Student: The target is a bacterial pyrroline-5-carboxylate reductase catalytic N-terminal domain-containing protein.

Target sequence: MAKISIFGGRGMIGSQIAKLFARCGNEIDIIGRDYDGHELGNIVVLAVKFPDLAPLVETHGKHFAGKIVIDITNPISFANLDELLVPQGTSNAEILAGKLLQSQVVKGFNINFSDSLATCQVKGNPASLLFASDSQEAKQAIFAALANSGAKLVDAGKLQRARLLESAGLLLINLAVSGQIQRDGGLVII

Starting minibinder: SDEKRTYRIDADDFDDEVIFEAFDYFVVLLLEGDRARVTLIDTVGNYISAVKKVDKKEREAGKLELDIDGEDEKYKLKAKLDGDKLVVTLTKKN

In silico complex, binder last:
Amino acid sequence: MAKISIFGGRGMIGSQIAKLFARCGNEIDIIGRDYDGHELGNIVVLAVKFPDLAPLVETHGKHFAGKIVIDITNPISFANLDELLVPQGTSNAEILAGKLLQSQVVKGFNINFSDSLATCQVKGNPASLLFASDSQEAKQAIFAALANSGAKLVDAGKLQRARLLESAGLLLINLAVSGQIQRDGGLVII
Amino acid sequence: SDEKRTYRIDADDFDDEVIFEAFDYFVVLLLEGDRARVTLIDTVGNYISAVKKVDKKEREAGKLELDIDGEDEKYKLKAKLDGDKLVVTLTKKN
């Protein structure tokens, strides 16, 4: 059993992540805009929209020291669905890790639609939850917290691979916009 | 108090797809044969959609109206040919 603190946990995707961890027997701490500085769980999920991420880190980042921090965002602009908002040769998760030097940053959940998290299924296959991080300890703690989820938990490698996960997120959003993926769809590792 | 966003496009530029941004979503209207699909999707994978069969009267009138209901969010899309413009309005119900 772990304690999971979820910023944005009342939003659509954040609430599904909260319910997923809760179904696995974890304690859930839902955090909105009114965070009072209380002690966070050992796993912190930043289920906020990409433009809100930098202000959240500036205001509350000191409370993440010693915590596993999961970045679920896709750095995407409505103005250009062919490019990510981060420079070539990096990722939002790597930038976040540079700002949170005392945290174990993990990229995850950014390629899963909320309906797939609700059921942990994609068209009769276990949903695939991919996590990238330079911390093996953080990935193992997340896998332990999700052991009974029914999902396929995938170690995607070092945090540099967040570049690939963010690109995959952009691709999946494009496929959803063009109607080629429905709300119960997604990528699966078989 | 409901909120509205209106988007206008030349009818000659319409190829069965309209994409615009409103309320922190990509808003996508697709005409697929005799059906219309509206999708609201954001940058973190929140996805609300609805599909409606477009009947003959709506097609002949150049009008479409469709409710898009999520768990805590409710929207209505209206699309209308008005001269040489396609006018698309998304209303957020509050």
């Amino acid at each position: 059993m772990a304690k999971i603190s979820i910023f944005g946990g009342r939003g659509m995707i954040g609430s599904q992540i909260a319910k997923l961890f809760a179904r696995c027997g974890n304690e859930i701490d839902i955090i909105g805009r009114d965070y009072d500085g209380h002690e966070l769980g050992n796993i912190v999920v930043l289920a906020v929209k990409f433009p809100d991420l930098a202000p959240l880190v500036e205001t509350h980042g000191k409370h993440f020291a010693g915590k596993i921090v999961i970045d679920i965002t896709n750095p995407i602009s409505f103005a250009n669905l062919d490019e990510l908002l981060v420079p070539q040769g990096t990722s939002n998760a790597e930038i976040l890790a540079g700002k949170l030097l005392q945290s174990q940053v993990v990229k995850g959940f950014n390629i899963n639609f909320s309906d797939s998290l609700a059921t942990c299924q994609v068209k009769g296959n276990p949903a695939s939850l991919l996590f990238a991080s330079d911390s093996q300890e953080a990935k193992q703690a997340i896998f332990a917290a999700l052991a009974n989820s029914g999902a396929k938990l995938v170690d995607a490698g070092k945090l540099q691979r967040a570049r690939l996960l963010e690109s995959a997120g952009l691709l999946l959003i494009n496929l959803a916009v063009s109607g080629q993926i429905q709300r119960d769809g997604g990528l699966v590792i078989i | 108090s409901d909120e509205k966003r209106t988007y206008r496009i030349d009818a000659d530029d319409f190829d069965d797809e309209v994409i615009f941004e409103a309320f922190d979503y990509f808003v996508v209207l697709l005409l697929e044969g005799d059906r219309a699909r509206v999708t609201l999707i954001d940058t973190v994978g929140n996805y609300i959609s609805a599909v409606k069969k477009v009947d003959k009267k709506e097609r002949e009138a150049g009008k479409l109206e469709l409710d898009i209901d999520g768990e805590d969010e409710k929207y209505k899309l209206k699309a209308k040919l008005d001269g040489d413009k396609l006018v698309v309005t998304l209303t957020k119900k509050n």

Tutor: All structures and binding changes here come from a computational model, not from measurements.

Student: Is S to R at binder position 49 likely to hurt the interaction? The serine just grazes target R183.

Tutor: Yes, it is predicted to hurt, and the model finds no reliable placement for the binder. An arginine beside the target's arginine may be repelled.

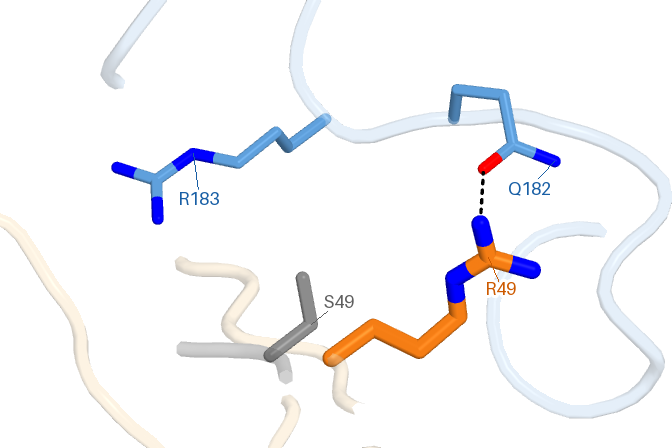
S to R at position 49 near target Q182 and R183, with the old side chain gray, the new one orange and the target blue. Here and below, any dashes link polar atoms that lie close in one sampled model; a bond that most other predictions lack is treated as absent in the text.

Student: Would I regret ordering Y to R at position 25 with I to T at 48? Y25 brushes target F78, and I48 rests on target M12.

Tutor: Probably; predicted binding gets worse, with no trustworthy docking. Both changes reduce hydrophobic surface, but either could be responsible.

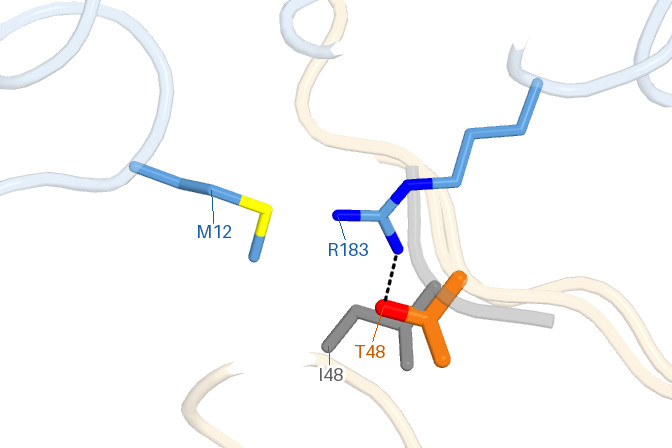
I to T at position 48, with target M12 and R183.

Student: Do D to I at position 24, F to L at 26 and Y to W at 47 improve or spoil binding? D24 meets target K49, and F26 meets target I76, F78, L81, I173 and V177. Y47 lies against target A176, Q182 and R183 and hydrogen-bonds to the I181 backbone.

Tutor: They are predicted to spoil it badly. The complex is too uncertain to single out a cause.

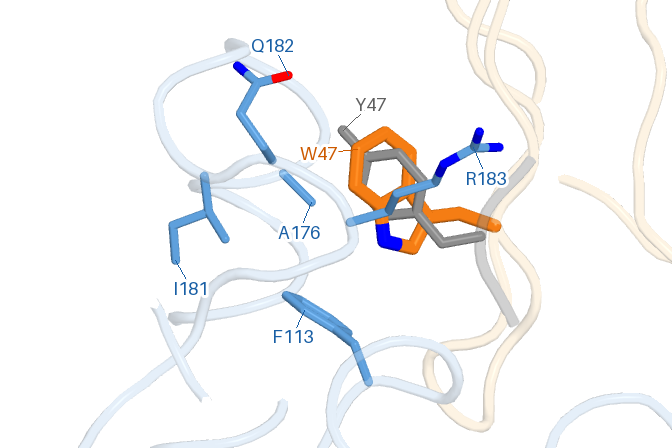
Y to W at position 47, with target F113, A176 and I181 to R183.

Student: Is there harm in F to Q at position 26, L to K at 30 and N to Q at 46? Besides F26's hydrophobic contacts, L30 skims target G179, while N46 touches target M12 and I13, hydrogen-bonding to the latter's backbone.

Tutor: Yes, modelled binding weakens, without a dependable arrangement. Trading two hydrophobic residues for polar ones may contribute.

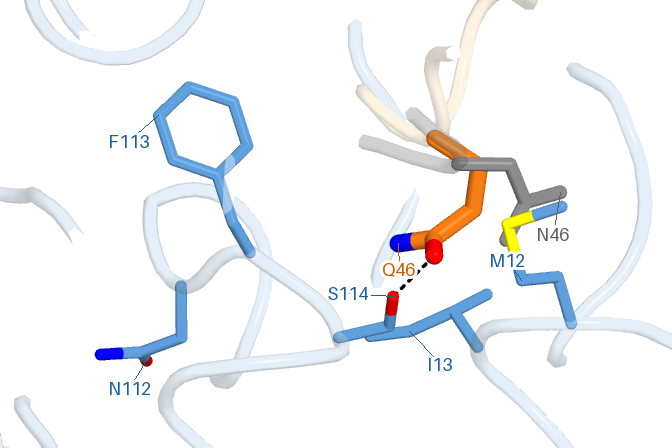
N to Q at position 46, with target M12, I13 and N112 to S114.

Student: Would I regret F to E at position 26 alone, replacing the ring against target F78 and its neighbours?

Tutor: Probably; predicted binding drops, and the binder's placement is unclear. Burying a charge in that greasy patch is likely costly.

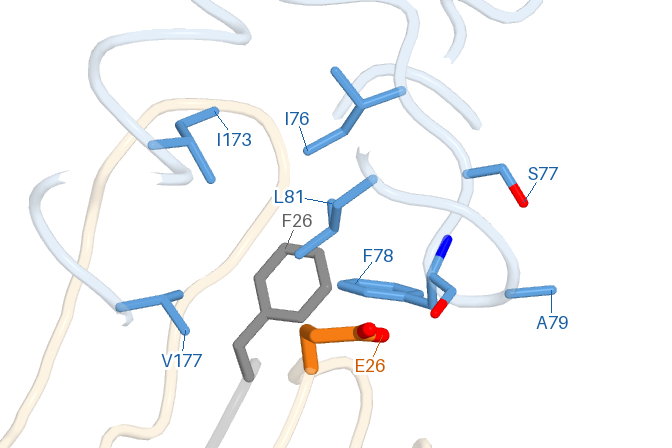
F to E at position 26, with target I76 to A79, L81, I173 and V177.

Student: Does F to A at position 26, facing the same patch, improve or spoil binding?

Tutor: It is predicted to improve it greatly, and this mutant becomes the parent sequence. A26 keeps only target F78. Binder I19 moves from target V177 to N80, and binder R37 gains target S178 and G179, though a few other contacts lapse. A small nonpolar residue probably lets the binder's sheet settle better.

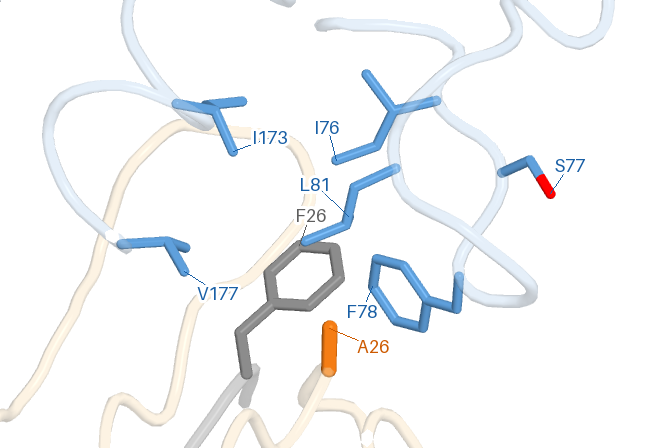
F to A at position 26, with target I76 to F78, L81, I173 and V177.

Student: Are D to F at position 42 and G to I at 45 likely to hurt? D42 forms a salt bridge with target K49, and G45 lightly touches target F113.

Tutor: Yes, predicted binding falls sharply, and no convincing complex emerges. Losing the charge pair or crowding the glycine's space could each explain it.

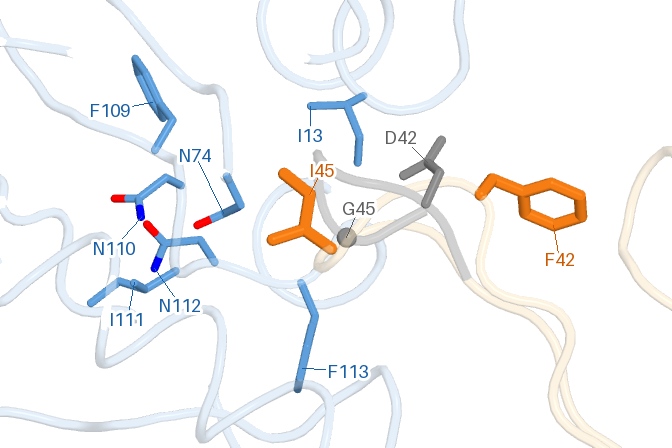
D to F at position 42 and G to I at 45, with target I13, N74 and F109 to F113.

Student: Would I regret E to R at position 17 with Y to F at 47? E17 has no lasting target contact. Y47 now lies against target F113, A176 and R183, hydrogen-bonding to the backbone from I181 to R183.

Tutor: No, predicted binding improves, and both changes enter the parent sequence. R17 just reaches target N80, L81 and N174. F47 keeps the packing and a backbone hydrogen bond to target R183, and adds packing against Q182. The hydroxyl seems dispensable, though neither change can claim the gain alone.

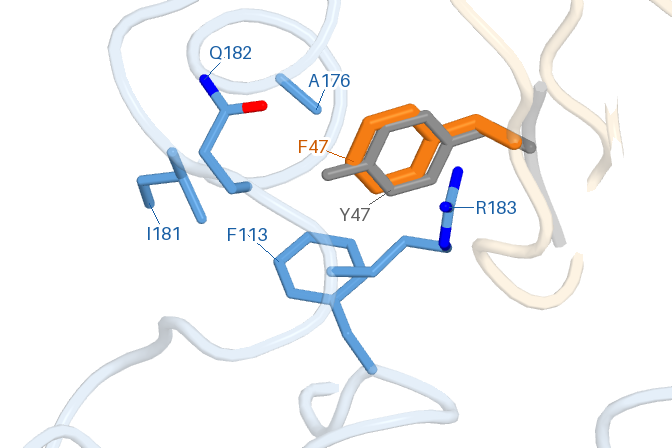
Y to F at position 47, with target F113, A176 and I181 to R183.

Student: Do E to M at position 21, T to Q at 43 and V to A at 44 help or harm? E21 touches target F78. T43 sits against target F50, I76 and F78, hydrogen-bonding with F50 and N74. V44 contacts target I13, I72 and T73.

Tutor: They do great harm in the prediction. M21 and Q43 hold only target F78, A44 scarcely reaches target I13, and binder D42 loses its salt bridge. The loop around 44 probably loses its grip.

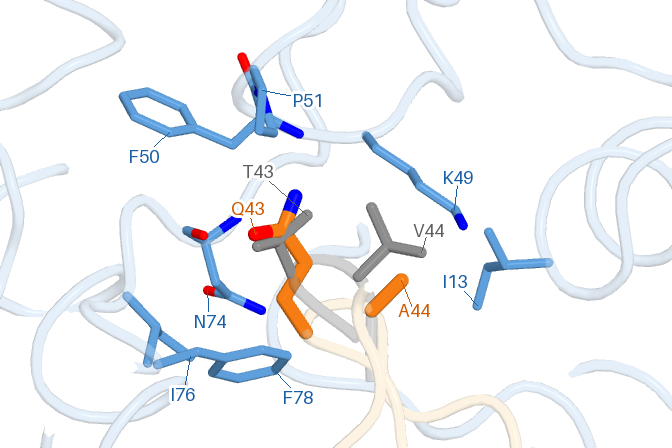
T to Q at position 43 and V to A at 44, with target I13, K49 to P51, N74, I76 and F78.

Student: Will D to I at position 24, V to L at 28 and R to Q at 37 hurt? The old residues meet target K49, V177, and S178 with G179, respectively.

Tutor: Yes, modelled binding is far weaker, with no reliable docking to explain why. Isoleucine at 24 appears in an earlier large loss too, but never alone.

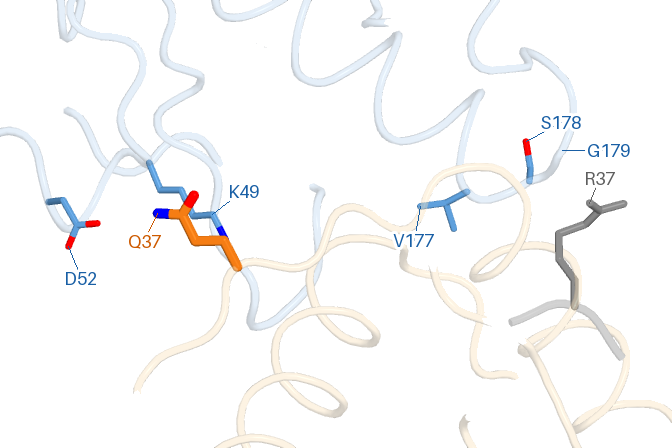
R to Q at position 37, overlaid on the parent's pose, with target K49, D52 and V177 to G179.

Student: Would I regret A to K at position 26 with I to M at 48? A26 touches target F78, and I48 now only grazes target R183.

Tutor: Probably; predicted binding declines. K26 still meets target F78, but M48 has no stable contact, and the binder shifts, pulling its D24 and D42 off target K49. A long, charged residue at 26 may force that movement.

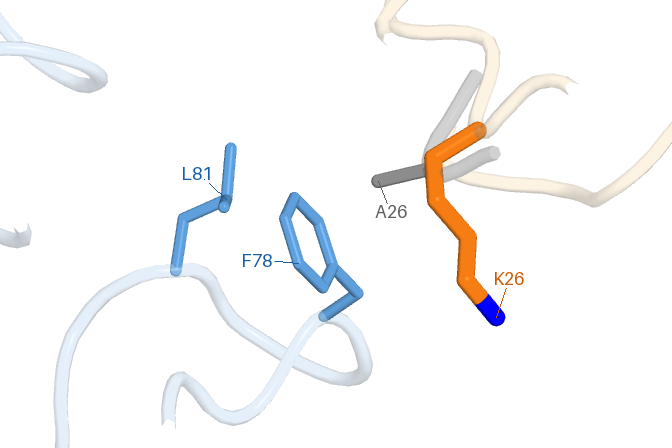
A to K at position 26, with target F78 and L81.

Student: Do E to Q at position 32, R to G at 37 and N to M at 46 improve or spoil things? E32 brushes target S178, R37 lies along target S178 and G179, and N46 holds target M12 and I13.

Tutor: They spoil predicted binding severely. Q32 and G37 lose touch with the target, and M46 keeps only target M12. Removing the arginine may matter, as glycine also tends to destabilize a strand.

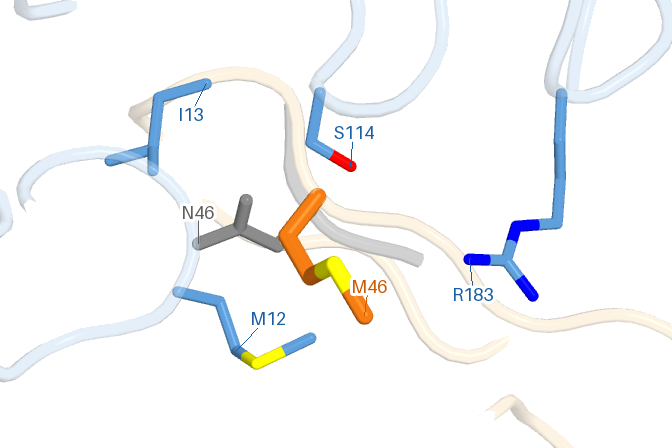
N to M at position 46, with target M12, I13, S114 and R183.

Student: Is T to E at position 43 likely to hurt, given its contacts with target F50, N74, I76 and F78?

Tutor: Yes, computed binding weakens. E43 keeps most contacts but loses target I76 and the hydrogen bond to the F50 backbone. Like glutamine, it is probably too long and polar here.

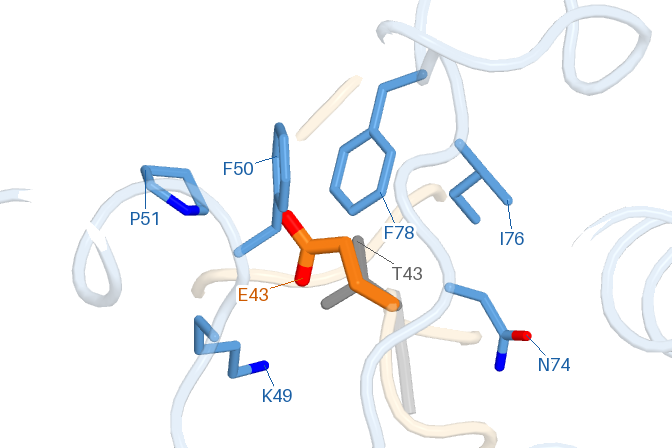
T to E at position 43, with target K49 to P51, N74, I76 and F78.

Student: Would I regret A back to F at position 26 with F to L at 47? A26 meets target F78, while F47 covers target F113, A176, Q182 and R183.

Tutor: Probably; predicted binding gets much worse. F26 touches target I76 to F78 and L81, but binder I19 and T43 each lose a contact. L47 keeps only target A176 and R183. Bulk at 26 and the missing ring at 47 may both cost.

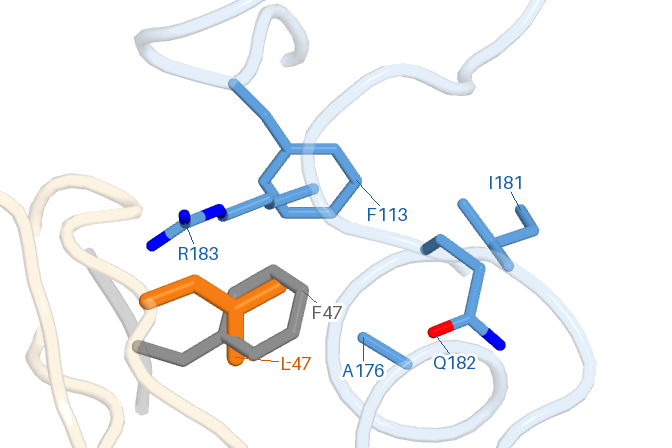
F to L at position 47, with target F113, A176 and I181 to R183.

Student: Do D to F at position 24, L to M at 30 and F to N at 47 improve or spoil binding? D24 meets target K49, L30 skims target V177 and S178, and F47 sits as before.

Tutor: The model has them spoiling it badly. F24 only brushes target K49 and F78, M30 rests on target V177, and N47 retains just target R183. Asparagine probably cannot replace the ring's broad surface.

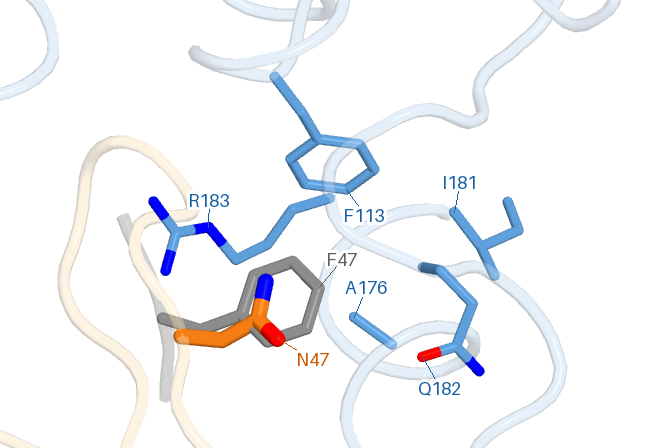
F to N at position 47, with target F113, A176 and I181 to R183.

Student: Are I to V at position 19, V to F at 44 and N to G at 46 likely to hurt? I19 touches target N80, V44 target I13, I72 and T73, and N46 target M12 and I13.

Tutor: No, they are predicted to help, and all join the parent sequence. F44 nestles among target N74, N110 to F113, G169, L172 and I173, and both it and binder G45 make backbone hydrogen bonds with target S114. V19 meets target A79 to L81, and binder R17 hydrogen-bonds to target N174. G46 makes no lasting contact, and the links to target K49 and F50 go. Filling that pocket plausibly outweighs these losses, though no change is isolated.

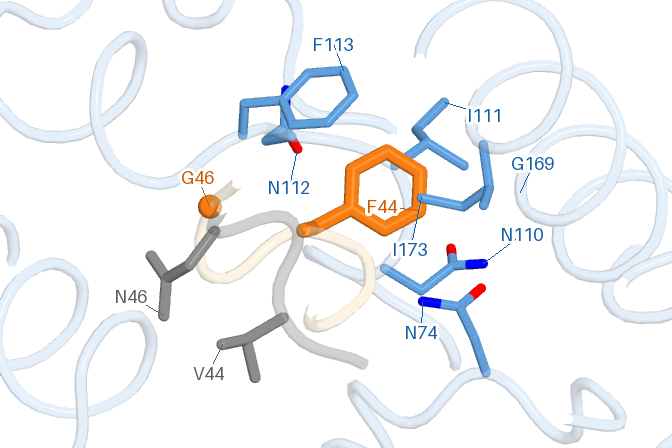
V to F at position 44 and N to G at 46, with the old binder overlaid on the new pose and target N74, N110 to F113, G169 and I173.

Student: Would I regret I to V at position 41, which lies against target I173 and V177?

Tutor: Probably; predicted binding is weaker. V41 touches the same residues, so the contacts don't explain it, though a shorter side chain may fit less snugly.

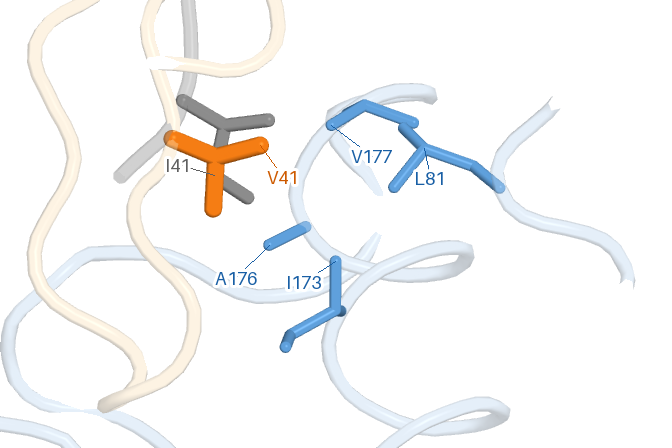
I to V at position 41, with target L81, I173, A176 and V177.

Student: Which design comes out best?

Tutor: The one carrying R17, V19, A26, F44, G46 and F47. Its interface is confidently modelled, and its predicted binding is far better than at the start.

Final sequence: SDEKRTYRIDADDFDDRVVFEAFDYAVVLLLEGDRARVTLIDTFGGFISAVKKVDKKEREAGKLELDIDGEDEKYKLKAKLDGDKLVVTLTKKN

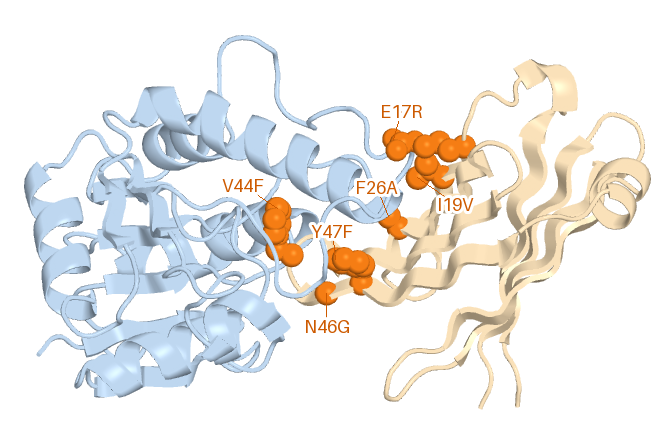
The final complex, with the target pale blue, the binder pale orange and the changed side chains as orange spheres.

Student: What does this target want from a binder?

Tutor: The predictions favor alanine at binder position 26 against target F78 and L81, isoleucine at 41 on target I173 and V177, and compact threonine at 43. With evidence only from combined changes, they also favor phenylalanine at 44 in the pocket by target F113 and L172, an aromatic ring at 47 near target A176 and R183, glycine at 45 beside target S114, and arginines at 17 and 37 reaching target N174 and S178. They argue against bulk or charge at 26, long polar residues at 43, and trimming the side chains at 41 or 47.